Mutating a nanobody against PurS

The starting design is a 124-residue nanobody modelled against a helix and a strand of PurS, a subunit of phosphoribosylformylglycinamidine synthase. Every structure and binding effect described here comes from computation, not measurement.

Target sequence: MAINGKTRAMKARVTVTLKNGVLDPQGKAIEGALGALGFDGINGVRQGKVFDVELSDRDAAKAREELTAMCEKLLANTVIENYAIEIL

Starting nanobody: QVQLVESGGGSVQAGGSLRLSCAASGSISSFAAMAWFRQAPGKGREGVAVIGIKTYYADAVKGRFTISQDNAKNTLYLQMNSLKPEDTAMYYCAAASTYYSNRDPFSISLYDYWGQGTQVTVSS

Here is the predicted structure of the unmutated complex.
Amino acid sequence: MAINGKTRAMKARVTVTLKNGVLDPQGKAIEGALGALGFDGINGVRQGKVFDVELSDRDAAKAREELTAMCEKLLANTVIENYAIEIL
Amino acid sequence: QVQLVESGGGSVQAGGSLRLSCAASGSISSFAAMAWFRQAPGKGREGVAVIGIKTYYADAVKGRFTISQDNAKNTLYLQMNSLKPEDTAMYYCAAASTYYSNRDPFSISLYDYWGQGTQVTVSS
């Protein structure tokens, strides 16, 4: 689908990961399941989330501020998670 | 491929001003951060100012230097006022595609793209 010549969507990739030292029970469960499937030498699994965010055209500085707010308010629990924002 | 080209360096007396420019070959609005670094002879490269999601200044330049950008011109600027001999260095423009909530914005390893540098010399 062609983007209107007046506006262009901004794309960002948000990666959310647990802070060091935070327990990951789901990662631990996945580690065990991988062992049961026959994969040896698994010394830990920690999962994260990836969000591909598309924004309608707007000022780039505003978009970056909004992406930070999205992470702080919803996409990440900043008590236990870090996030990274890559502009695509 | 992104290219960054600095200009505006030169020699000035202490107390003077210079404005550095960094022209980008692609849209600067596509970076999470842009920054100025500097390297004095015999020293490591150090951060000067960062603009992007947030704006940061090194303590040594606060109140004297201003980082800004013009998206229409794809240009990053560093306005340097009240220059001191200690500001003598090669100044580098840098850009990062990714912002990290848990990393020092002045870490060299955050920046994926670098210019060749422009020399600033401040005489007493």

Numbering runs sequentially along each chain, without an antibody scheme. Residues belong to the nanobody unless marked as the target's or as PurS.

CDR3 lies along the target's strand, with S97, Y99 and S101 making backbone hydrogen bonds to PurS I87, I85 and Y83, respectively. T98, Y100 and N102 rest against PurS E86, A84 and N82. In CDR1, S29 and F31 use their backbones to bond with the target's helix residue R64, while I53 in CDR2 packs against PurS R64, T68 and I85. Each round is compared with the parent sequence, the best design so far.

The first round is F31Q+Y99E, and predicted affinity falls. F31 bonded to PurS R64, and Y99 lay against PurS Y83 while pairing with the strand. The variant has no reliable pose, so its contacts are unknown. Glutamate could keep the backbone bond, but it is probably a poor substitute for a ring against an aromatic neighbour.

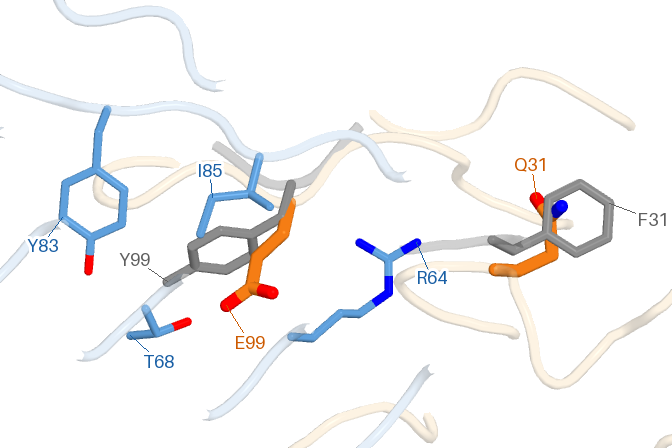
F31Q+Y99E near PurS R64, Y83 and I85, with old side chains in gray, new ones in orange and target residues in blue. Only one of the repeated predictions is pictured each time, with dashes for its possible hydrogen bonds; the description keeps to bonds found in a majority of the models.

S30E+S101R comes out far behind in the prediction. S30 only grazed PurS I87, whereas S101 held PurS Y83 through hydrogen bonds and close packing. The new pose is uncertain, but a long arginine may not fit where serine tucked against the target's backbone.

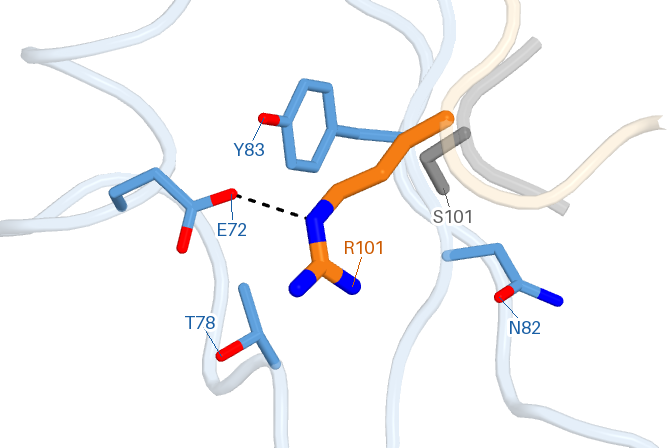
S101R with PurS E72, N82 and Y83.

With S97K+N102I, predicted affinity drops sharply. These positions flank the paired stretch of CDR3, with S97 bonded to PurS I87 and N102 against PurS N82. Isoleucine offers that polar amide no hydrogen bond, but without a dependable pose neither mutation can be singled out.

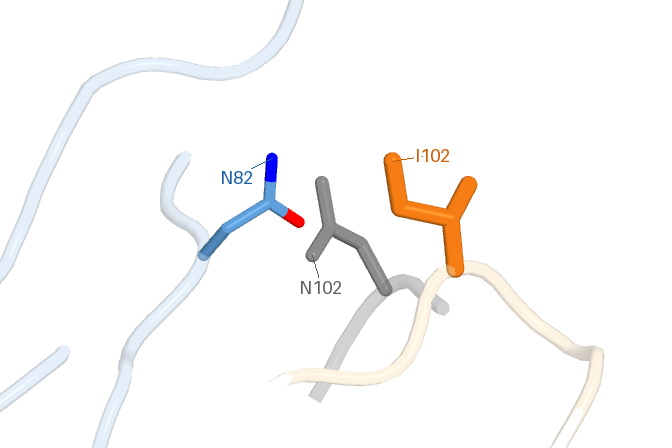
N102I beside PurS N82, with the variant laid onto the earlier pose.

F31K+A32L, in CDR1, leaves the prediction about level. K31 keeps the bond to PurS R64, as a backbone contact allows. L32 presses on PurS R64, E86 and I87, where alanine made only light contact, and Y99 gains packing with PurS I85. However, I53 loses PurS R64, S97 its strand bond and T98 its packing on PurS E86. The gains and losses seem to cancel, and the parent sequence stays.

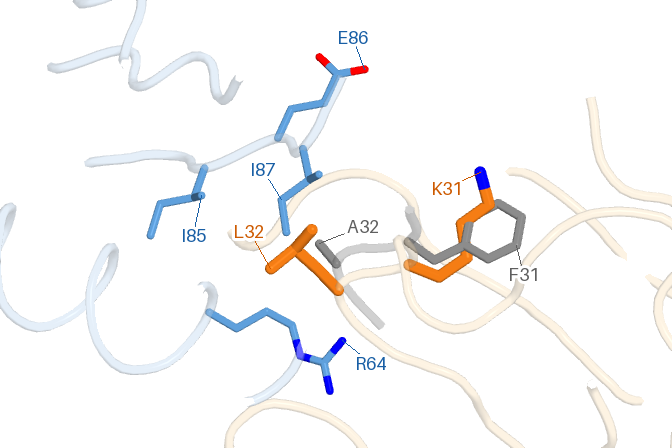
F31K+A32L among PurS R64, I85, E86 and I87.

Next is Y100F+S101H, which brings a large fall in predicted affinity and no trustworthy pose. Y100 covered PurS A84, which phenylalanine should also manage, since it lacks only the hydroxyl. That makes histidine the likelier problem, as it puts a ring in serine's snug place at PurS Y83.

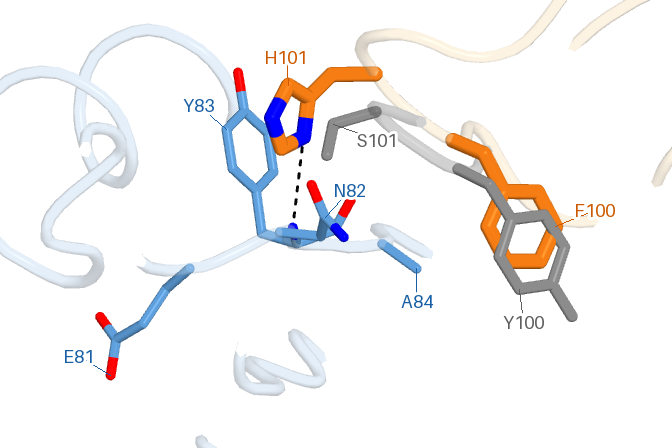
Y100F+S101H alongside PurS N82, Y83 and A84.

F31D+G52Y lands far behind the parent sequence in the prediction. F31 had its backbone bond to PurS R64, and G52 in CDR2 just brushed the same residue. Aspartate might seem a natural partner for arginine, but no credible pose emerges to show a salt bridge. Replacing glycine with tyrosine could also crowd the loop.

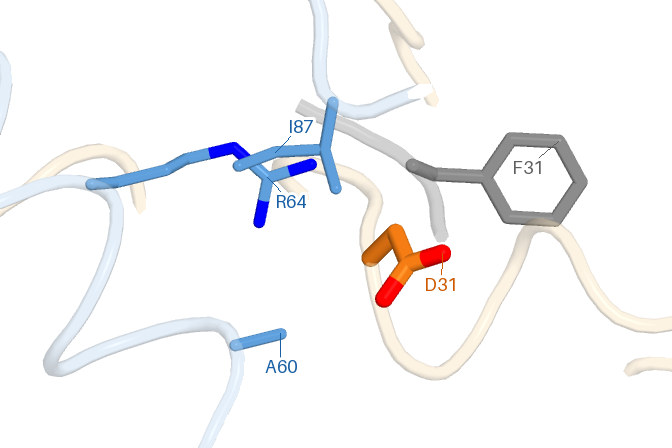
F31D near PurS A60, R64 and I87.

Predicted affinity falls with S29G+S101Y. G29 gives up serine's bond to PurS R64. Y101 keeps the backbone pairing with PurS Y83 and packs against PurS T78, N82 and Y83, but loses serine's additional hydrogen bond. The pose shifts: S30 and A32 pick up PurS R64 and Y99 gains PurS I85, while I53 leaves the helix and S97 loses its strand bond. The ring appears to fit only at the cost of moving the nanobody.

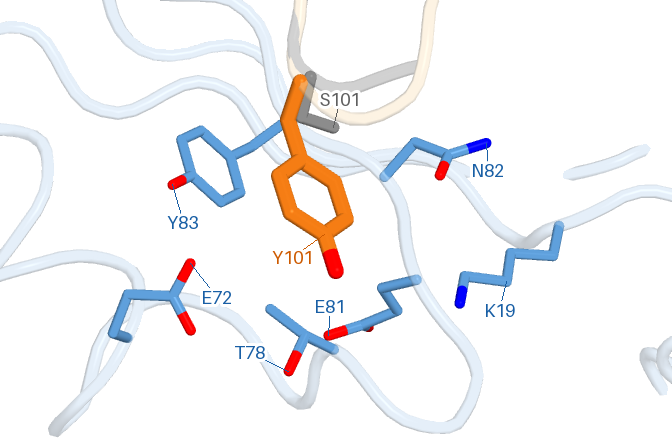
S101Y with PurS T78, N82 and Y83.

T98A+S101F sends predicted affinity steeply down, and the pose is unresolved. Alanine trims the side chain that lay against PurS E86, while phenylalanine adds bulk at PurS Y83 and removes serine's hydroxyl. Either could weaken the hold on the strand.

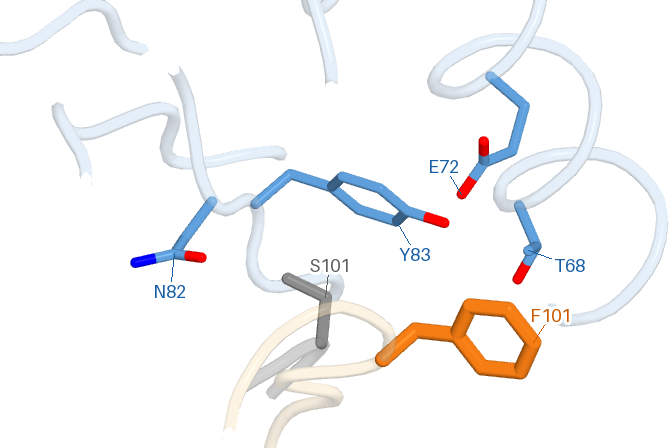
S101F near PurS E72, N82 and Y83.

For S30L+Y99R, the prediction is much worse. Leucine might have built on the faint contact between S30 and PurS I87, but the complex cannot be placed with confidence. As with glutamate earlier, a charged residue at 99 may be unable to replace tyrosine's flat surface against PurS Y83.

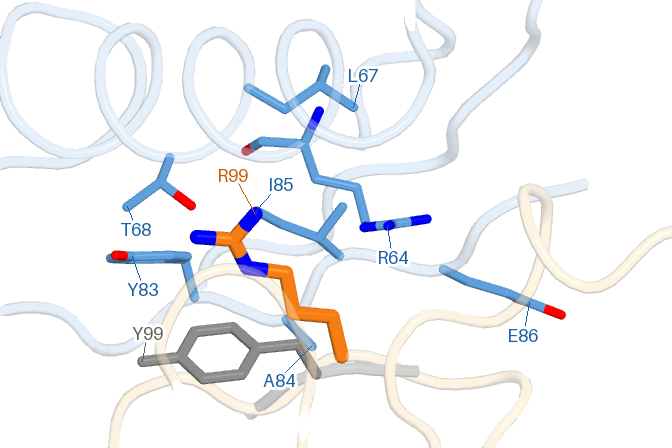
Y99R among PurS T68, Y83 and I85, with the variant laid onto the earlier pose.

S29V+S101D comes out well behind in the prediction, without a settled pose. S29 bonded to PurS R64 and S101 to PurS Y83. Aspartate is fairly small, so bulk may not be the only issue at 101: it cannot donate a hydrogen bond as serine's hydroxyl can. The valine may also contribute.

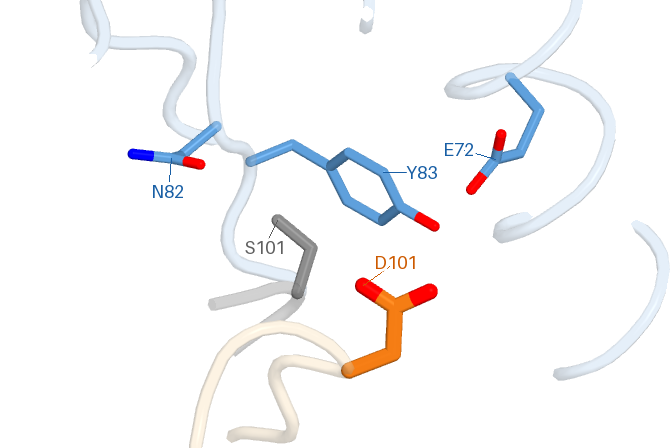
S101D near PurS E72, N82 and Y83, with the variant laid onto the earlier pose.

I28L+S30A makes little difference to predicted affinity. Old and new residues alike merely skim the target, 28 at PurS R64 and 30 at PurS I87. S29 loses its bond to PurS R64 with no evident cost, suggesting that this bond is dispensable. Neither mutation is kept.

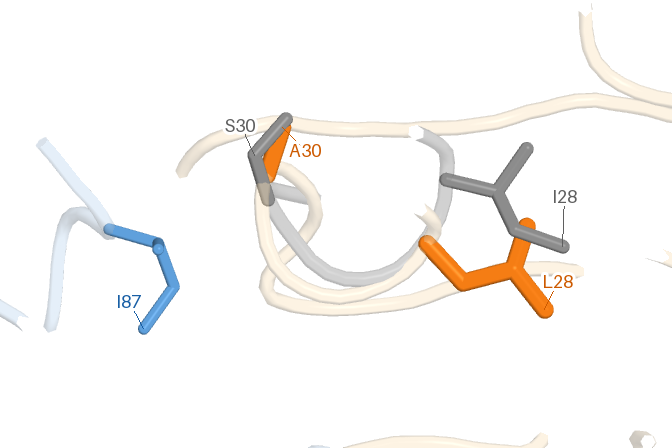
I28L+S30A near PurS I87.

With S97N+Y100D, predicted affinity falls a long way. S97 paired with PurS I87 and Y100 covered PurS A84, and the variant gives no firm pose to compare. A short, charged aspartate is plausibly a poor cover for alanine's methyl group, although the asparagine cannot be cleared.

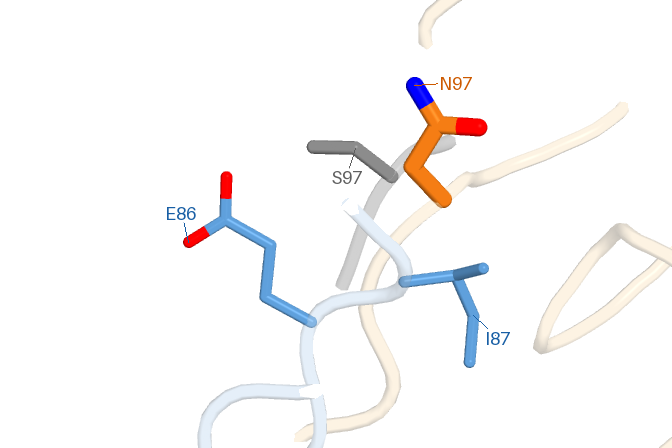
S97N beside PurS E86 and I87.

S30R+I53Q comes out ahead in the prediction. Where serine only grazed PurS I87, R30 bonds to PurS R64 through its own backbone and also reaches the backbone of PurS L88, the chain's last residue. Q53 trades isoleucine's packing for a hydrogen bond to PurS T68, whose hydroxyl suits an amide. A32 and Y99 gain packing on PurS R64 and I85, respectively, while S29 and S97 lose their backbone bonds. The new polar contacts may explain the gain, and both mutations enter the parent sequence.

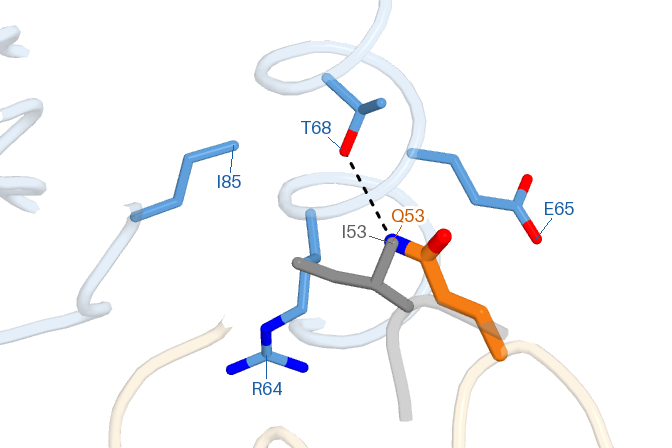
I53Q with PurS R64, T68 and I85.

R30S+T98V leaves predicted affinity roughly where it was. The restored serine keeps the backbone bond to PurS R64 but loses PurS L88. V98 packs against PurS E86, which threonine now only brushed, and S29 regains PurS R64 as A32 loses it. This hints that Q53 mattered more than R30 in the previous round, unless valine is compensating. The parent sequence keeps R30 and T98.

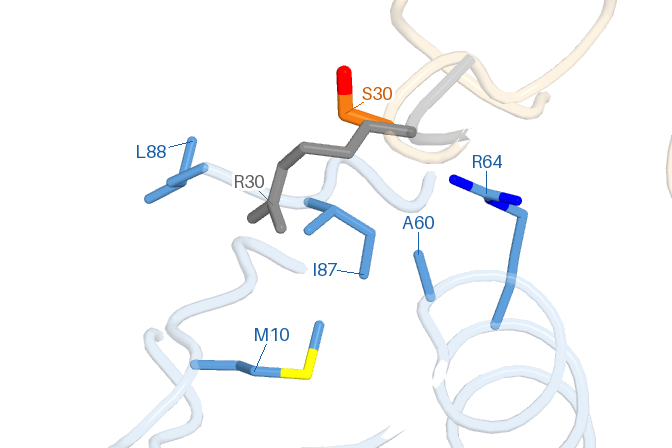
R30S near PurS R64, I87 and L88.

The prediction for S29N+S97D is about even with the parent sequence. Both serines were only lightly engaged. N29 now hydrogen bonds to PurS D59, and D97 packs against PurS E86, bringing negative charges together. Repulsion may offset the new contacts, and the pair is set aside.

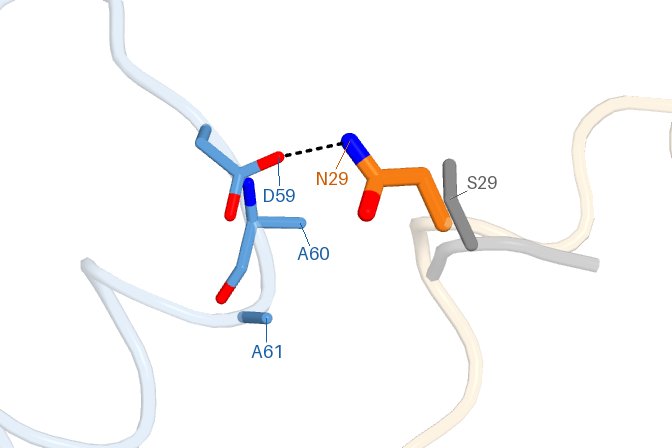
S29N with PurS D59, A60 and A61.

Y100R+S101R lowers predicted affinity greatly and leaves the pose in doubt. It replaces both the ring over PurS A84 and the serine bonded to PurS Y83. The target has acidic residues nearby, but any attraction seems insufficient to make up for disturbing this close fit.

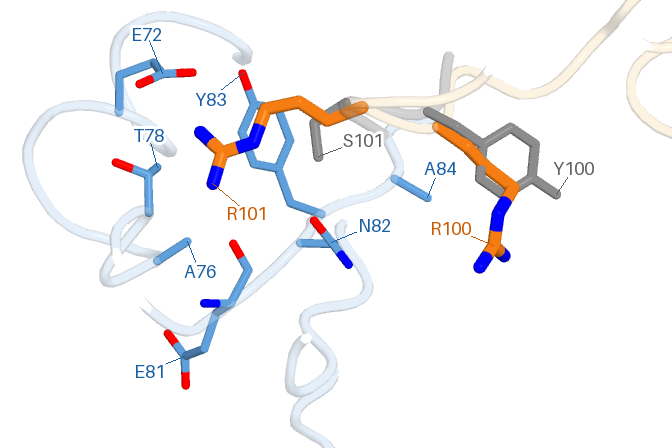
Y100R+S101R near PurS E81, Y83 and A84, with the variant laid onto the earlier pose.

Predicted affinity rises with N102D+S107D, both in CDR3. D102 keeps asparagine's packing against PurS N82 and adds a hydrogen bond, plausibly because a carboxylate of similar shape is a good acceptor for the target's amide. Position 107 has no lasting target contact before or after. D102 is thus the more visible explanation, though it is not tested alone. Both are carried forward.

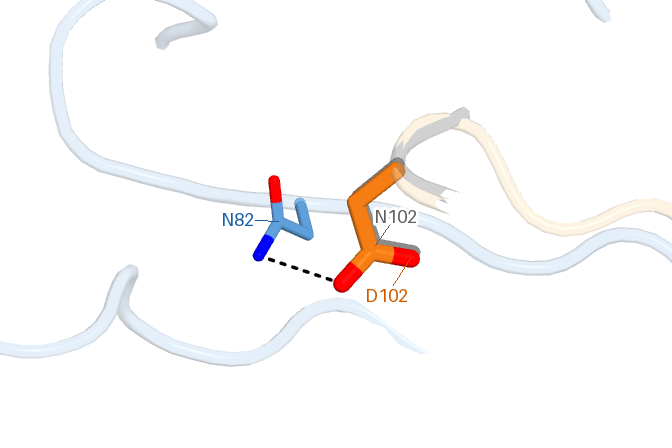
N102D beside PurS N82.

S97I+Y99G puts the design far behind in the prediction. I97 loses even serine's light touch on the strand. G99 only skims PurS Y83 and A84, where tyrosine packed against PurS Y83 and I85 and made a backbone bond to the latter. The ring may therefore help hold the backbone in place for pairing.

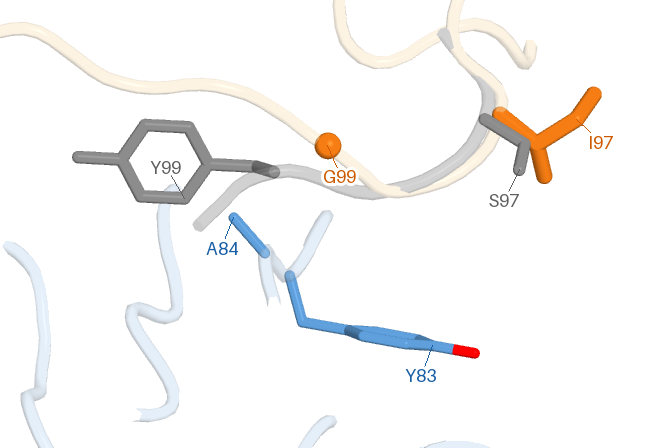
S97I+Y99G near PurS Y83 and A84, with the old binder laid onto the new pose.

With S97K+L110V, predicted affinity rises. K97 packs against PurS E86, which serine only brushed, and its positive charge should suit that glutamate, although no salt bridge is seen. Position 110, also in CDR3, stays without steady target contact, and Y99 loses its packing on PurS I85. Both mutations are kept. S97K also appeared in a pair that fell far behind, so either N102I caused that loss or lysine depends on the mutations adopted since.

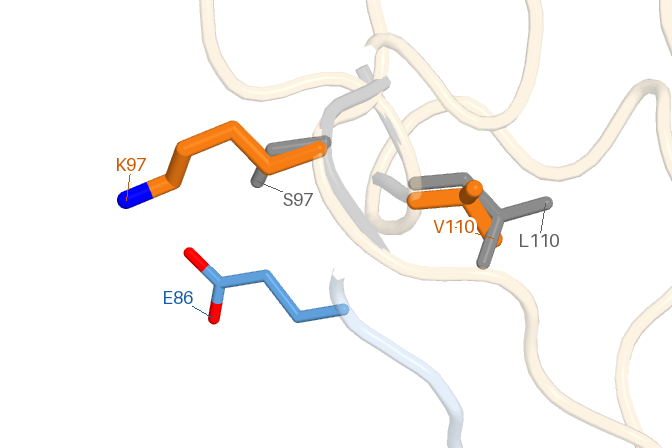
S97K+L110V with PurS E86.

This gives the best design overall, S30R+I53Q+S97K+N102D+S107D+L110V. It comes out far ahead of the start in the prediction, with a confidently modelled interface.

Final nanobody: QVQLVESGGGSVQAGGSLRLSCAASGSISRFAAMAWFRQAPGKGREGVAVIGQKTYYADAVKGRFTISQDNAKNTLYLQMNSLKPEDTAMYYCAAAKTYYSDRDPFDISVYDYWGQGTQVTVSS

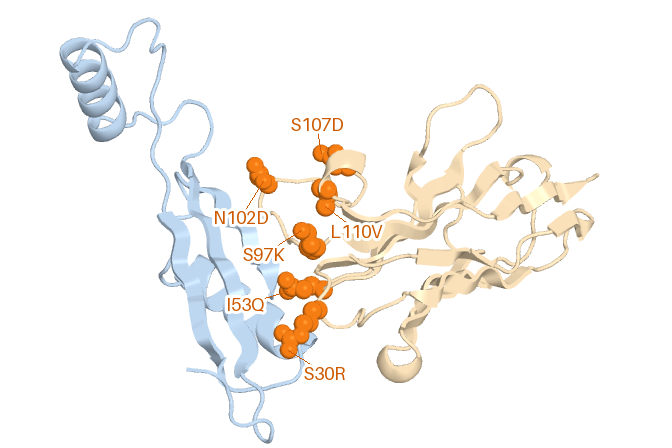
The whole final complex, with PurS in pale blue, the nanobody in pale orange and side chains that differ from the start as orange spheres.

Because mutations came in pairs, the preferences at single positions are inferences. Along the target's strand, the predictions favor a CDR3 that pairs its backbone with PurS Y83 and I85, using tyrosine at 99 against PurS Y83, tyrosine at 100 over PurS A84 and a small serine at 101. Every variant that altered this trio came out behind. On either side, they favor lysine at 97 beside PurS E86 and a hydrogen bond acceptor, aspartate, at 102 against PurS N82.

At the helix, the predictions favor a CDR1 backbone that bonds to PurS R64 through positions 29 to 31, and glutamine at 53 facing PurS T68. Arginine at 30 can reach PurS L88 but may be optional. The changes to avoid are bulk or charge at 101, glycine or charge at 99, charge at 100, and probably a large ring at 52 or a hydrophobic residue at 102.